# Nanobody swaps against a Pseudomonas integral membrane protein

The target was an integral membrane protein from Pseudomonas, possibly just one domain of it: MPLSVVAPAGAQTLLCSVEIQADAPWCPTAVMLTAGQRYFFRASGHWRDWNELHDVNGAAVPKLAPFKRLIRCKAADAEWFTLIGAIDKDRQSYFAIGDGSRWPAGWVAPASGQLRCFANDVRLLYCNNHGAITLQVWS

Starting nanobody (numbered sequentially, not by an antibody scheme): QVQLVESGGGLVQPGGSLRLSCAASRSTFSNLLVGWYRQAPGKERESVASHSNDDSTYYADSVKGRFTISRDNAKNTVYLQMNSLKPEDTAVYYCTTFDVRRSEVSWGQGTQVTVSS

Predicted complex (target, then binder):
Amino acid sequence: MPLSVVAPAGAQTLLCSVEIQADAPWCPTAVMLTAGQRYFFRASGHWRDWNELHDVNGAAVPKLAPFKRLIRCKAADAEWFTLIGAIDKDRQSYFAIGDGSRWPAGWVAPASGQLRCFANDVRLLYCNNHGAITLQVWS
Amino acid sequence: QVQLVESGGGLVQPGGSLRLSCAASRSTFSNLLVGWYRQAPGKERESVASHSNDDSTYYADSVKGRFTISRDNAKNTVYLQMNSLKPEDTAVYYCTTFDVRRSEVSWGQGTQVTVSS
């Protein structure tokens, strides 16, 4: 599904449009975050672990429920294959992006650094992941 | 498929210790995610501990500091060392694995742990 070319309410500038690969534990973006600044996200597409297709919001995977506590981002609103953002590679900075709609008034960066993204998965399972999704970051 | 055999359950007094074992067959153990679940009478099954071979580990808050998950890859065995046992730890304990290369989940039959005063 194509992403909108119209800025989200409250945003003015498209900072990047980038593909985030499902099989990469860290996908860098060209976005250098500034602490205290507000950013907006739109993401769409589907990516896959082995045989199962997920959208960017992710989902429960009943077969893997016993191991859900080992996924990288443990936020209450994060599931398997939820699109996750991070600042640099700081494990304390993880936040759920999904399709961006959970941040309708924007997300305020708590620190400066490079925005990186990944599919929420157990670190050892990335080799079975396929596909990419599209992320736009606005300011 | 990985077959799992649990052992080490039994009756123990409060404050005591038990070590559960779960032996895996027909698998390269280094490619497994492993975990322990438990189910007490009348309660939902809950995760107790999980471990991946990259040393990522999870413990439920109710057991943290008292229980330790470990593995011995040479013996294809995962362990749950349970110390300072309490009556609320009474449950059937299940071993579970996920084989990364085959994308397969396996469960053991369970072993009973009873902590009685």

All structures and outcomes here were computed, so each verdict is a model's prediction rather than an assay result.

## 1. Val105→Leu

The Val105→Leu swap in CDR3 was predicted to boost affinity greatly. Valine had rested against the target's Lys63, while leucine kept that contact and also reached Pro66. The longer hydrocarbon probably covered the proline ring and lysine stem better.

Elsewhere in the binder, Tyr37 gained a hydrogen bond to the Pro66 backbone and Phe98 met Lys63, although Ser103 lost its backbone hydrogen bond to that lysine. This mutant became the template, the best design so far.

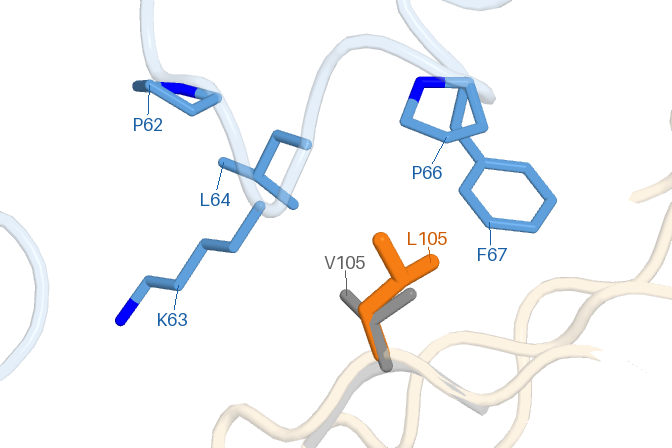
Val105→Leu beside the target's Lys63, Pro66 and Phe67, with the old side chain gray, the new one orange and target residues blue. Each close-up shows one of several predicted models, with close polar atoms joined by dashes; the discussion ignores those that don't recur across predictions.

## 2. Ser52→Phe

One would expect the Ser52→Phe mutant to bind far more weakly than the template. This CDR2 serine had only grazed the target's Leu70, Val122 and Leu124. Those greasy neighbors might seem to suit phenylalanine, but the model found no reliable binding pose, perhaps because the ring had no room. Serine stayed.

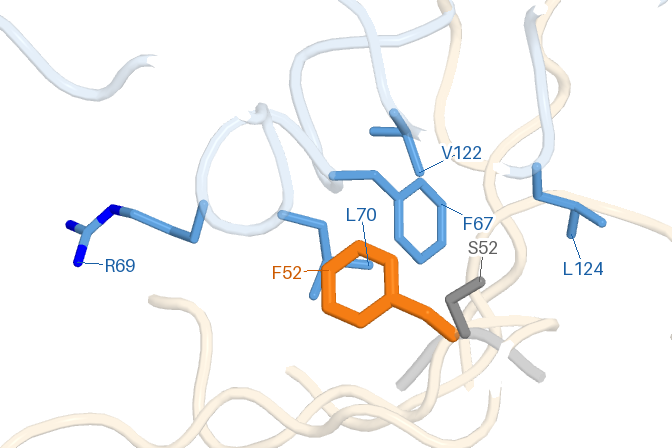
Ser52→Phe laid onto the earlier design's pose, near the target's Leu70, Val122 and Leu124.

## 3. Ser52→Leu

Mutant Ser52→Leu behaved as a compromised binder in the prediction. Leucine reached the target's Leu125, but the binder's Leu33 lost its contact with Leu124. New hydrogen bonds from the binder's Ser103 to the target's Asn51 and Lys63 did not compensate. Bulk at 52 seemed to disturb the neighboring packing, and the swap was dropped.

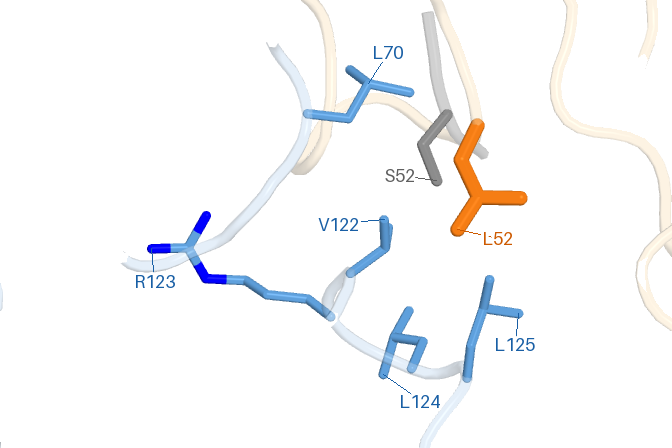
Ser52→Leu with the target's Leu70, Val122, Leu124 and Leu125.

## 4. Ser103→Tyr

The Ser103→Tyr swap in CDR3 raised predicted affinity. Serine had touched the target's Trp50 and hydrogen-bonded to Lys63. Tyrosine lay against Asp49, Trp50 and Lys63, hydrogen-bonded to Asp49, and made a backbone hydrogen bond to Lys63. A larger side chain with a polar end may have suited this mixed aromatic and charged surface. Tyr103 joined the template.

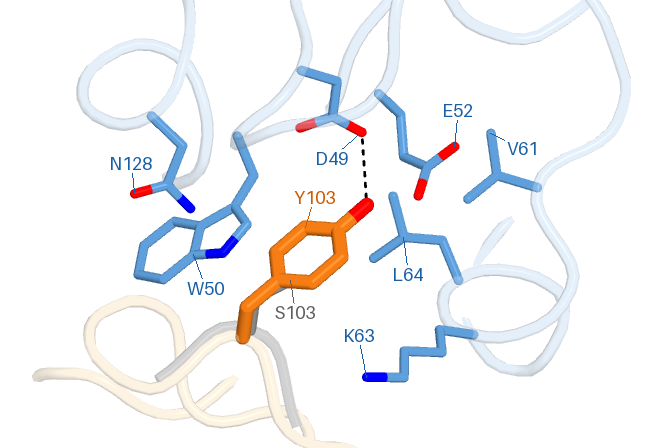
Ser103→Tyr among the target's Asp49, Trp50 and Lys63.

## 5. Ser30→Ile

The Ser30→Ile mutant would be expected to bind about as tightly as the template. Both residues at this CDR1 position merely brushed the target's Leu124, so the added hydrocarbon apparently had little to bury against. It was not kept.

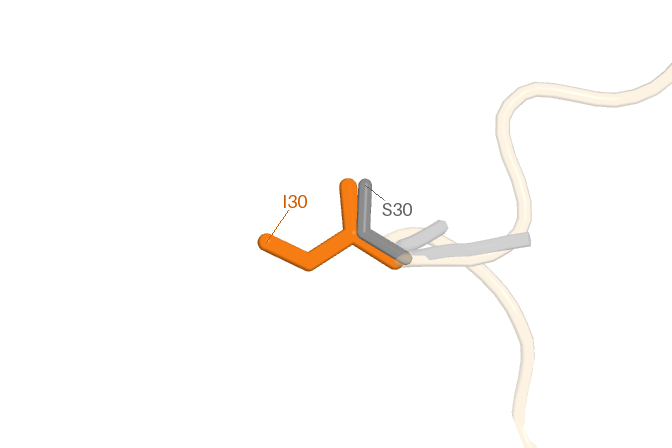
Ser30→Ile, with no target residue close enough to be drawn.

## 6. Phe98→Leu

Mutant Phe98→Leu came out as a weaker predicted binder. The CDR3 phenylalanine had spanned the target's Lys63, Leu64, Phe67 and Leu125. Leucine held the hydrophobic partners but lost Lys63, while the binder's Tyr103 picked up Leu64. The broad ring probably filled this patch more completely, and it remained in the template.

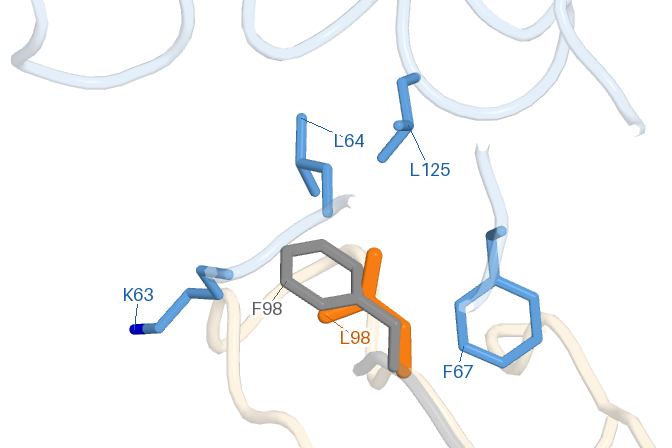
Phe98→Leu facing the target's Lys63, Leu64, Phe67 and Leu125.

## 7. Thr28→Asp, Ser52→Gly and Ser56→Asp

Together, Thr28→Asp, Ser52→Gly and Ser56→Asp improved computed affinity. Position 28 in CDR1 had no consistent target contact before or after. In CDR2, Gly52 skimmed the target's Leu70 and Leu124, as serine had. Ser56 had only grazed Leu70, whereas Asp56 settled against the target's Arg123 and formed a salt bridge.

That charge pairing was the most plausible source of the gain, but no swap here was tested alone. All three were carried forward.

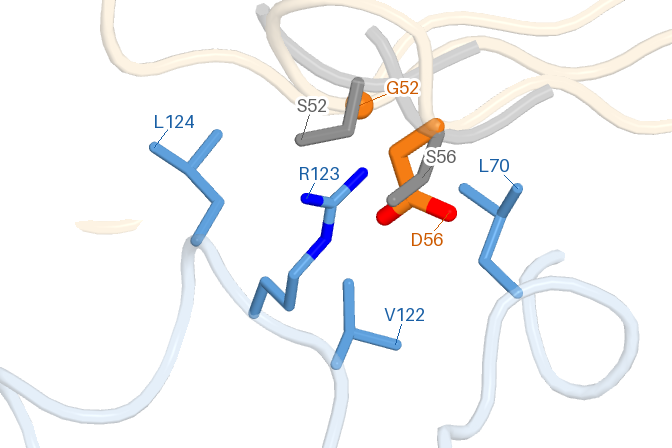
Ser56→Asp and Ser52→Gly near the target's Leu70, Arg123 and Leu124.

## 8. Tyr103→Arg

One would expect the Tyr103→Arg mutant to bind about as well as the template. Arginine kept the contact with the target's Trp50 and formed salt bridges with Asp49 and Glu52. It also made a backbone hydrogen bond to Lys63, but put its positive charge near that lysine and gave up tyrosine's packing on Asp49 and Lys63. The gains and costs may have canceled. Tyrosine was retained.

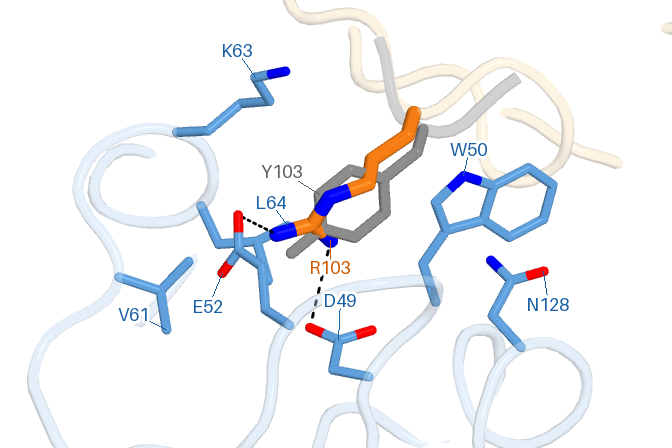
Tyr103→Arg with the target's Asp49, Trp50, Glu52 and Lys63.

## 9. Phe98→Ile

Mutant Phe98→Ile was modelled as a poorer binder. Of phenylalanine's target partners, isoleucine kept only Phe67. The binder's Tyr103 gained Leu64 but stopped packing against Asp49, and Leu105 lost Lys63. As with leucine, hydrophobicity alone seemed unable to replace the ring's reach, so Phe98 stayed.

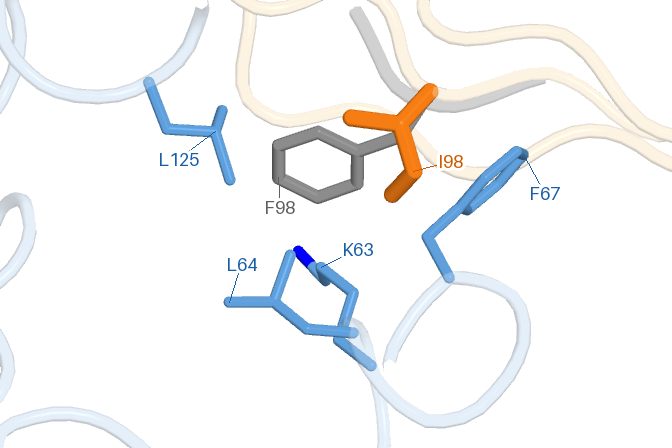
Phe98→Ile beside the target's Lys63, Leu64, Phe67 and Leu125.

## 10. Asn53→Ser

The Asn53→Ser swap in CDR2 spared predicted affinity. Asparagine had leaned on the target's Leu124, while serine only brushed it and Arg123. The binder's Asp56 gained a contact with Leu70, which may have offset a small loss. The template kept asparagine.

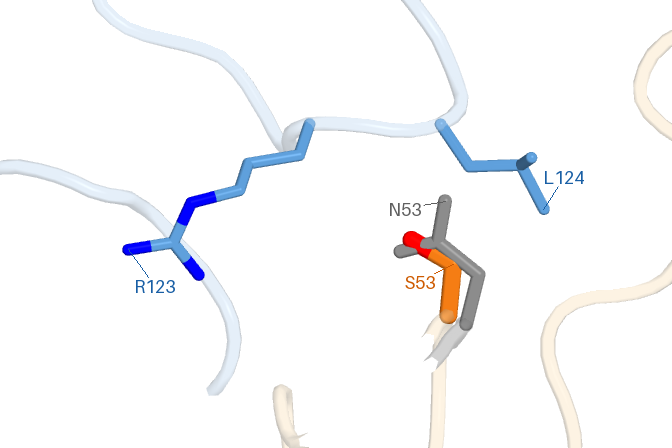
Asn53→Ser next to the target's Arg123 and Leu124.

## 11. Asp55→Tyr, Asp56→Glu and Tyr103→Val

A mutant combining Asp55→Tyr, Asp56→Glu and Tyr103→Val would be expected to bind more weakly. Both CDR2 aspartates had formed salt bridges with the target's Arg123. Tyr55 made no lasting contact, and Glu56, despite keeping the charge, only grazed Leu70. Val103 held on to Trp50 but lost Asp49 and Lys63.

Losing the arginine pairing was a likely cost, though it could not be separated from the change at 103. None of these swaps was kept.

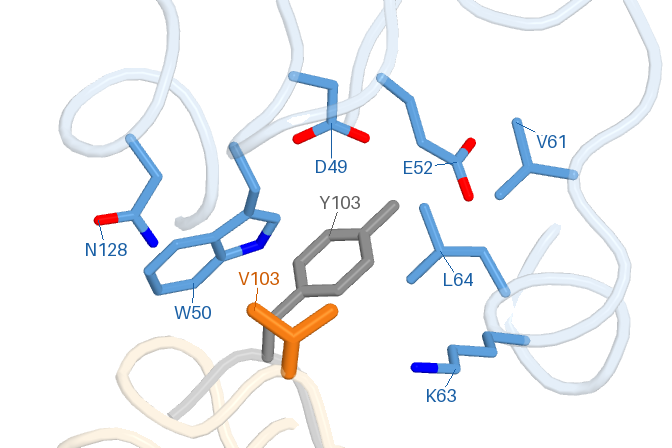
Tyr103→Val near the target's Asp49, Trp50 and Lys63.

## 12. Thr96→Trp, Arg101→Tyr and Tyr103→His

The mutant carrying Thr96→Trp, Arg101→Tyr and Tyr103→His behaved as a far worse binder in the model. In the template's CDR3, Thr96 had sat against the target's Phe67, Arg101 had grazed Trp50, and Tyr103 had engaged Asp49, Trp50 and Lys63. The mutant had no dependable pose from which to read new contacts. Tryptophan might have crowded Phe67, but no single swap could be blamed. The template stood.

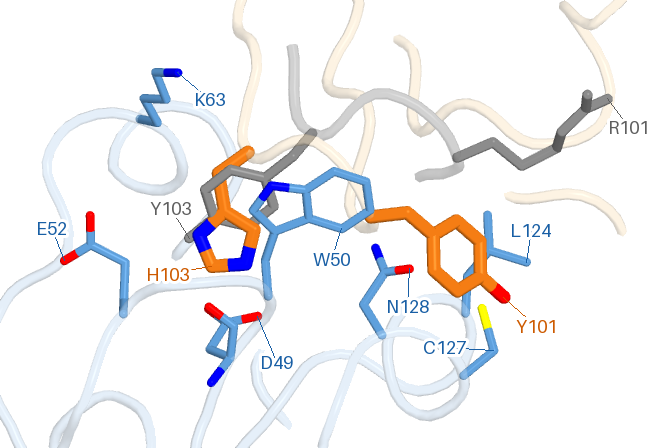
Tyr103→His and Arg101→Tyr laid onto the earlier design's pose, near the target's Asp49, Trp50 and Lys63.

## 13. Leu33→Phe, Tyr58→Asn and Thr96→Ser

Combining Leu33→Phe, Tyr58→Asn and Thr96→Ser sharply reduced predicted affinity. Leu33 in CDR1 had nestled among the target's Phe67, Val122, Leu124 and Leu125. Tyr58 in CDR2 had lain against Arg69 and hydrogen-bonded to it, and Thr96 had touched Phe67.

Again, no trustworthy pose emerged. Crowding at 33 or lost packing at 58 or 96 could each have contributed, and all three swaps were discarded.

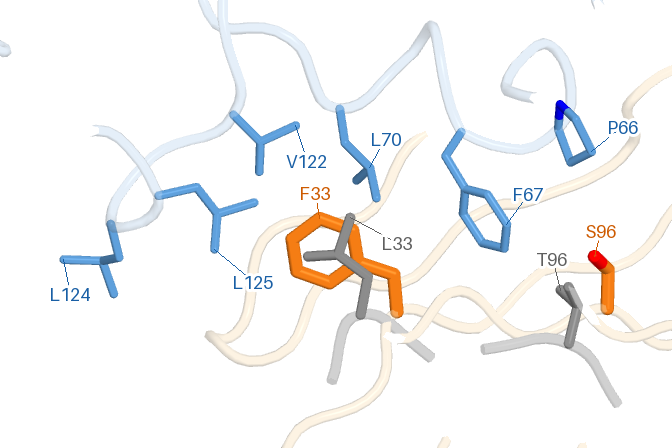
Leu33→Phe and Thr96→Ser with the target's Phe67, Val122, Leu124 and Leu125.

## 14. Tyr103→Asn

One would expect the Tyr103→Asn mutant to bind roughly as tightly as the template. Asparagine kept only the target's Trp50, losing Asp49 and Lys63, while the binder's Leu105 gained Phe67. Tyrosine's extra interactions therefore looked dispensable, and the contacts did not explain why asparagine matched it when serine had fallen short. Tyr103 stayed.

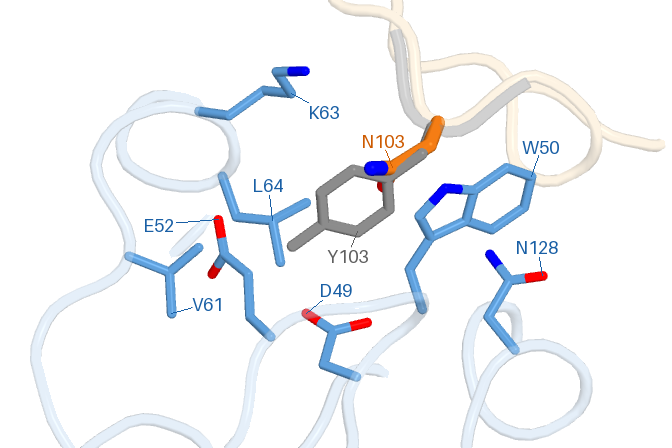
Tyr103→Asn with the target's Asp49, Trp50 and Lys63.

## 15. Ser30→Phe

Mutant Ser30→Phe was predicted to be about equivalent to the template. Like serine and isoleucine, phenylalanine made only glancing contact with the target's Leu124, suggesting that this position lay at the fringe of the interface. Serine was kept.

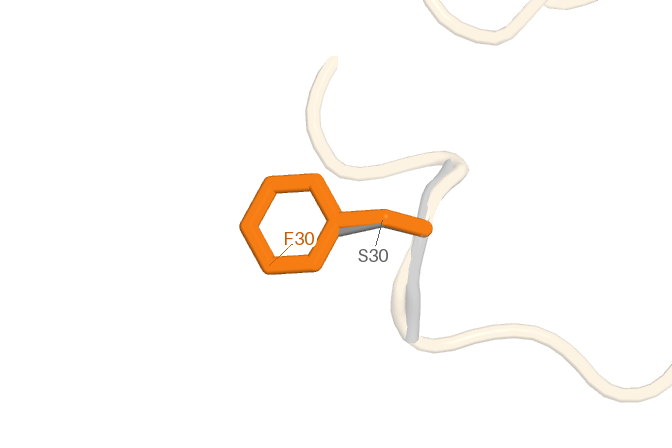
Ser30→Phe, with no target residue near enough to be shown.

## The best design and what the predictions favored

The best design was mutant 7, carrying Thr28→Asp, Ser52→Gly, Ser56→Asp, Ser103→Tyr and Val105→Leu. It had a confidently modelled interface and was predicted to bind far better than the starting nanobody.

Its sequence: QVQLVESGGGLVQPGGSLRLSCAASRSDFSNLLVGWYRQAPGKERESVASHGNDDDTYYADSVKGRFTISRDNAKNTVYLQMNSLKPEDTAVYYCTTFDVRRYELSWGQGTQVTVSS

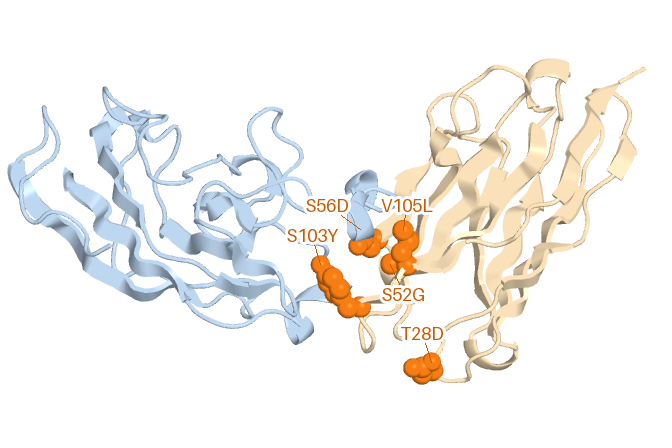
The final complex, with the target pale blue, the binder pale orange and side chains that differ from the start as orange spheres.

The predictions favored close hydrophobic packing on the target's Lys63, Leu64, Pro66 and Phe67, and on its Val122, Leu124 and Leu125. The best-supported binder choices were leucine at 105 and the phenylalanine ring at 98. Leu33, Tyr37, Thr96, Val100 and Trp107 completed that surface, though none was tested alone.

Around this core, the favored design placed Asp55 and Asp56 against the target's Arg123, and Tyr58 against Arg69. Binder position 103, beside the target's Trp50, did equally well with tyrosine, arginine or asparagine, while the swaps at 30 and 53 made little difference.

The models favored keeping position 52 small, as serine or glycine. They argued against bulk there, against aliphatic replacements for Phe98 and, less conclusively, against giving up the aspartates facing the target's Arg123.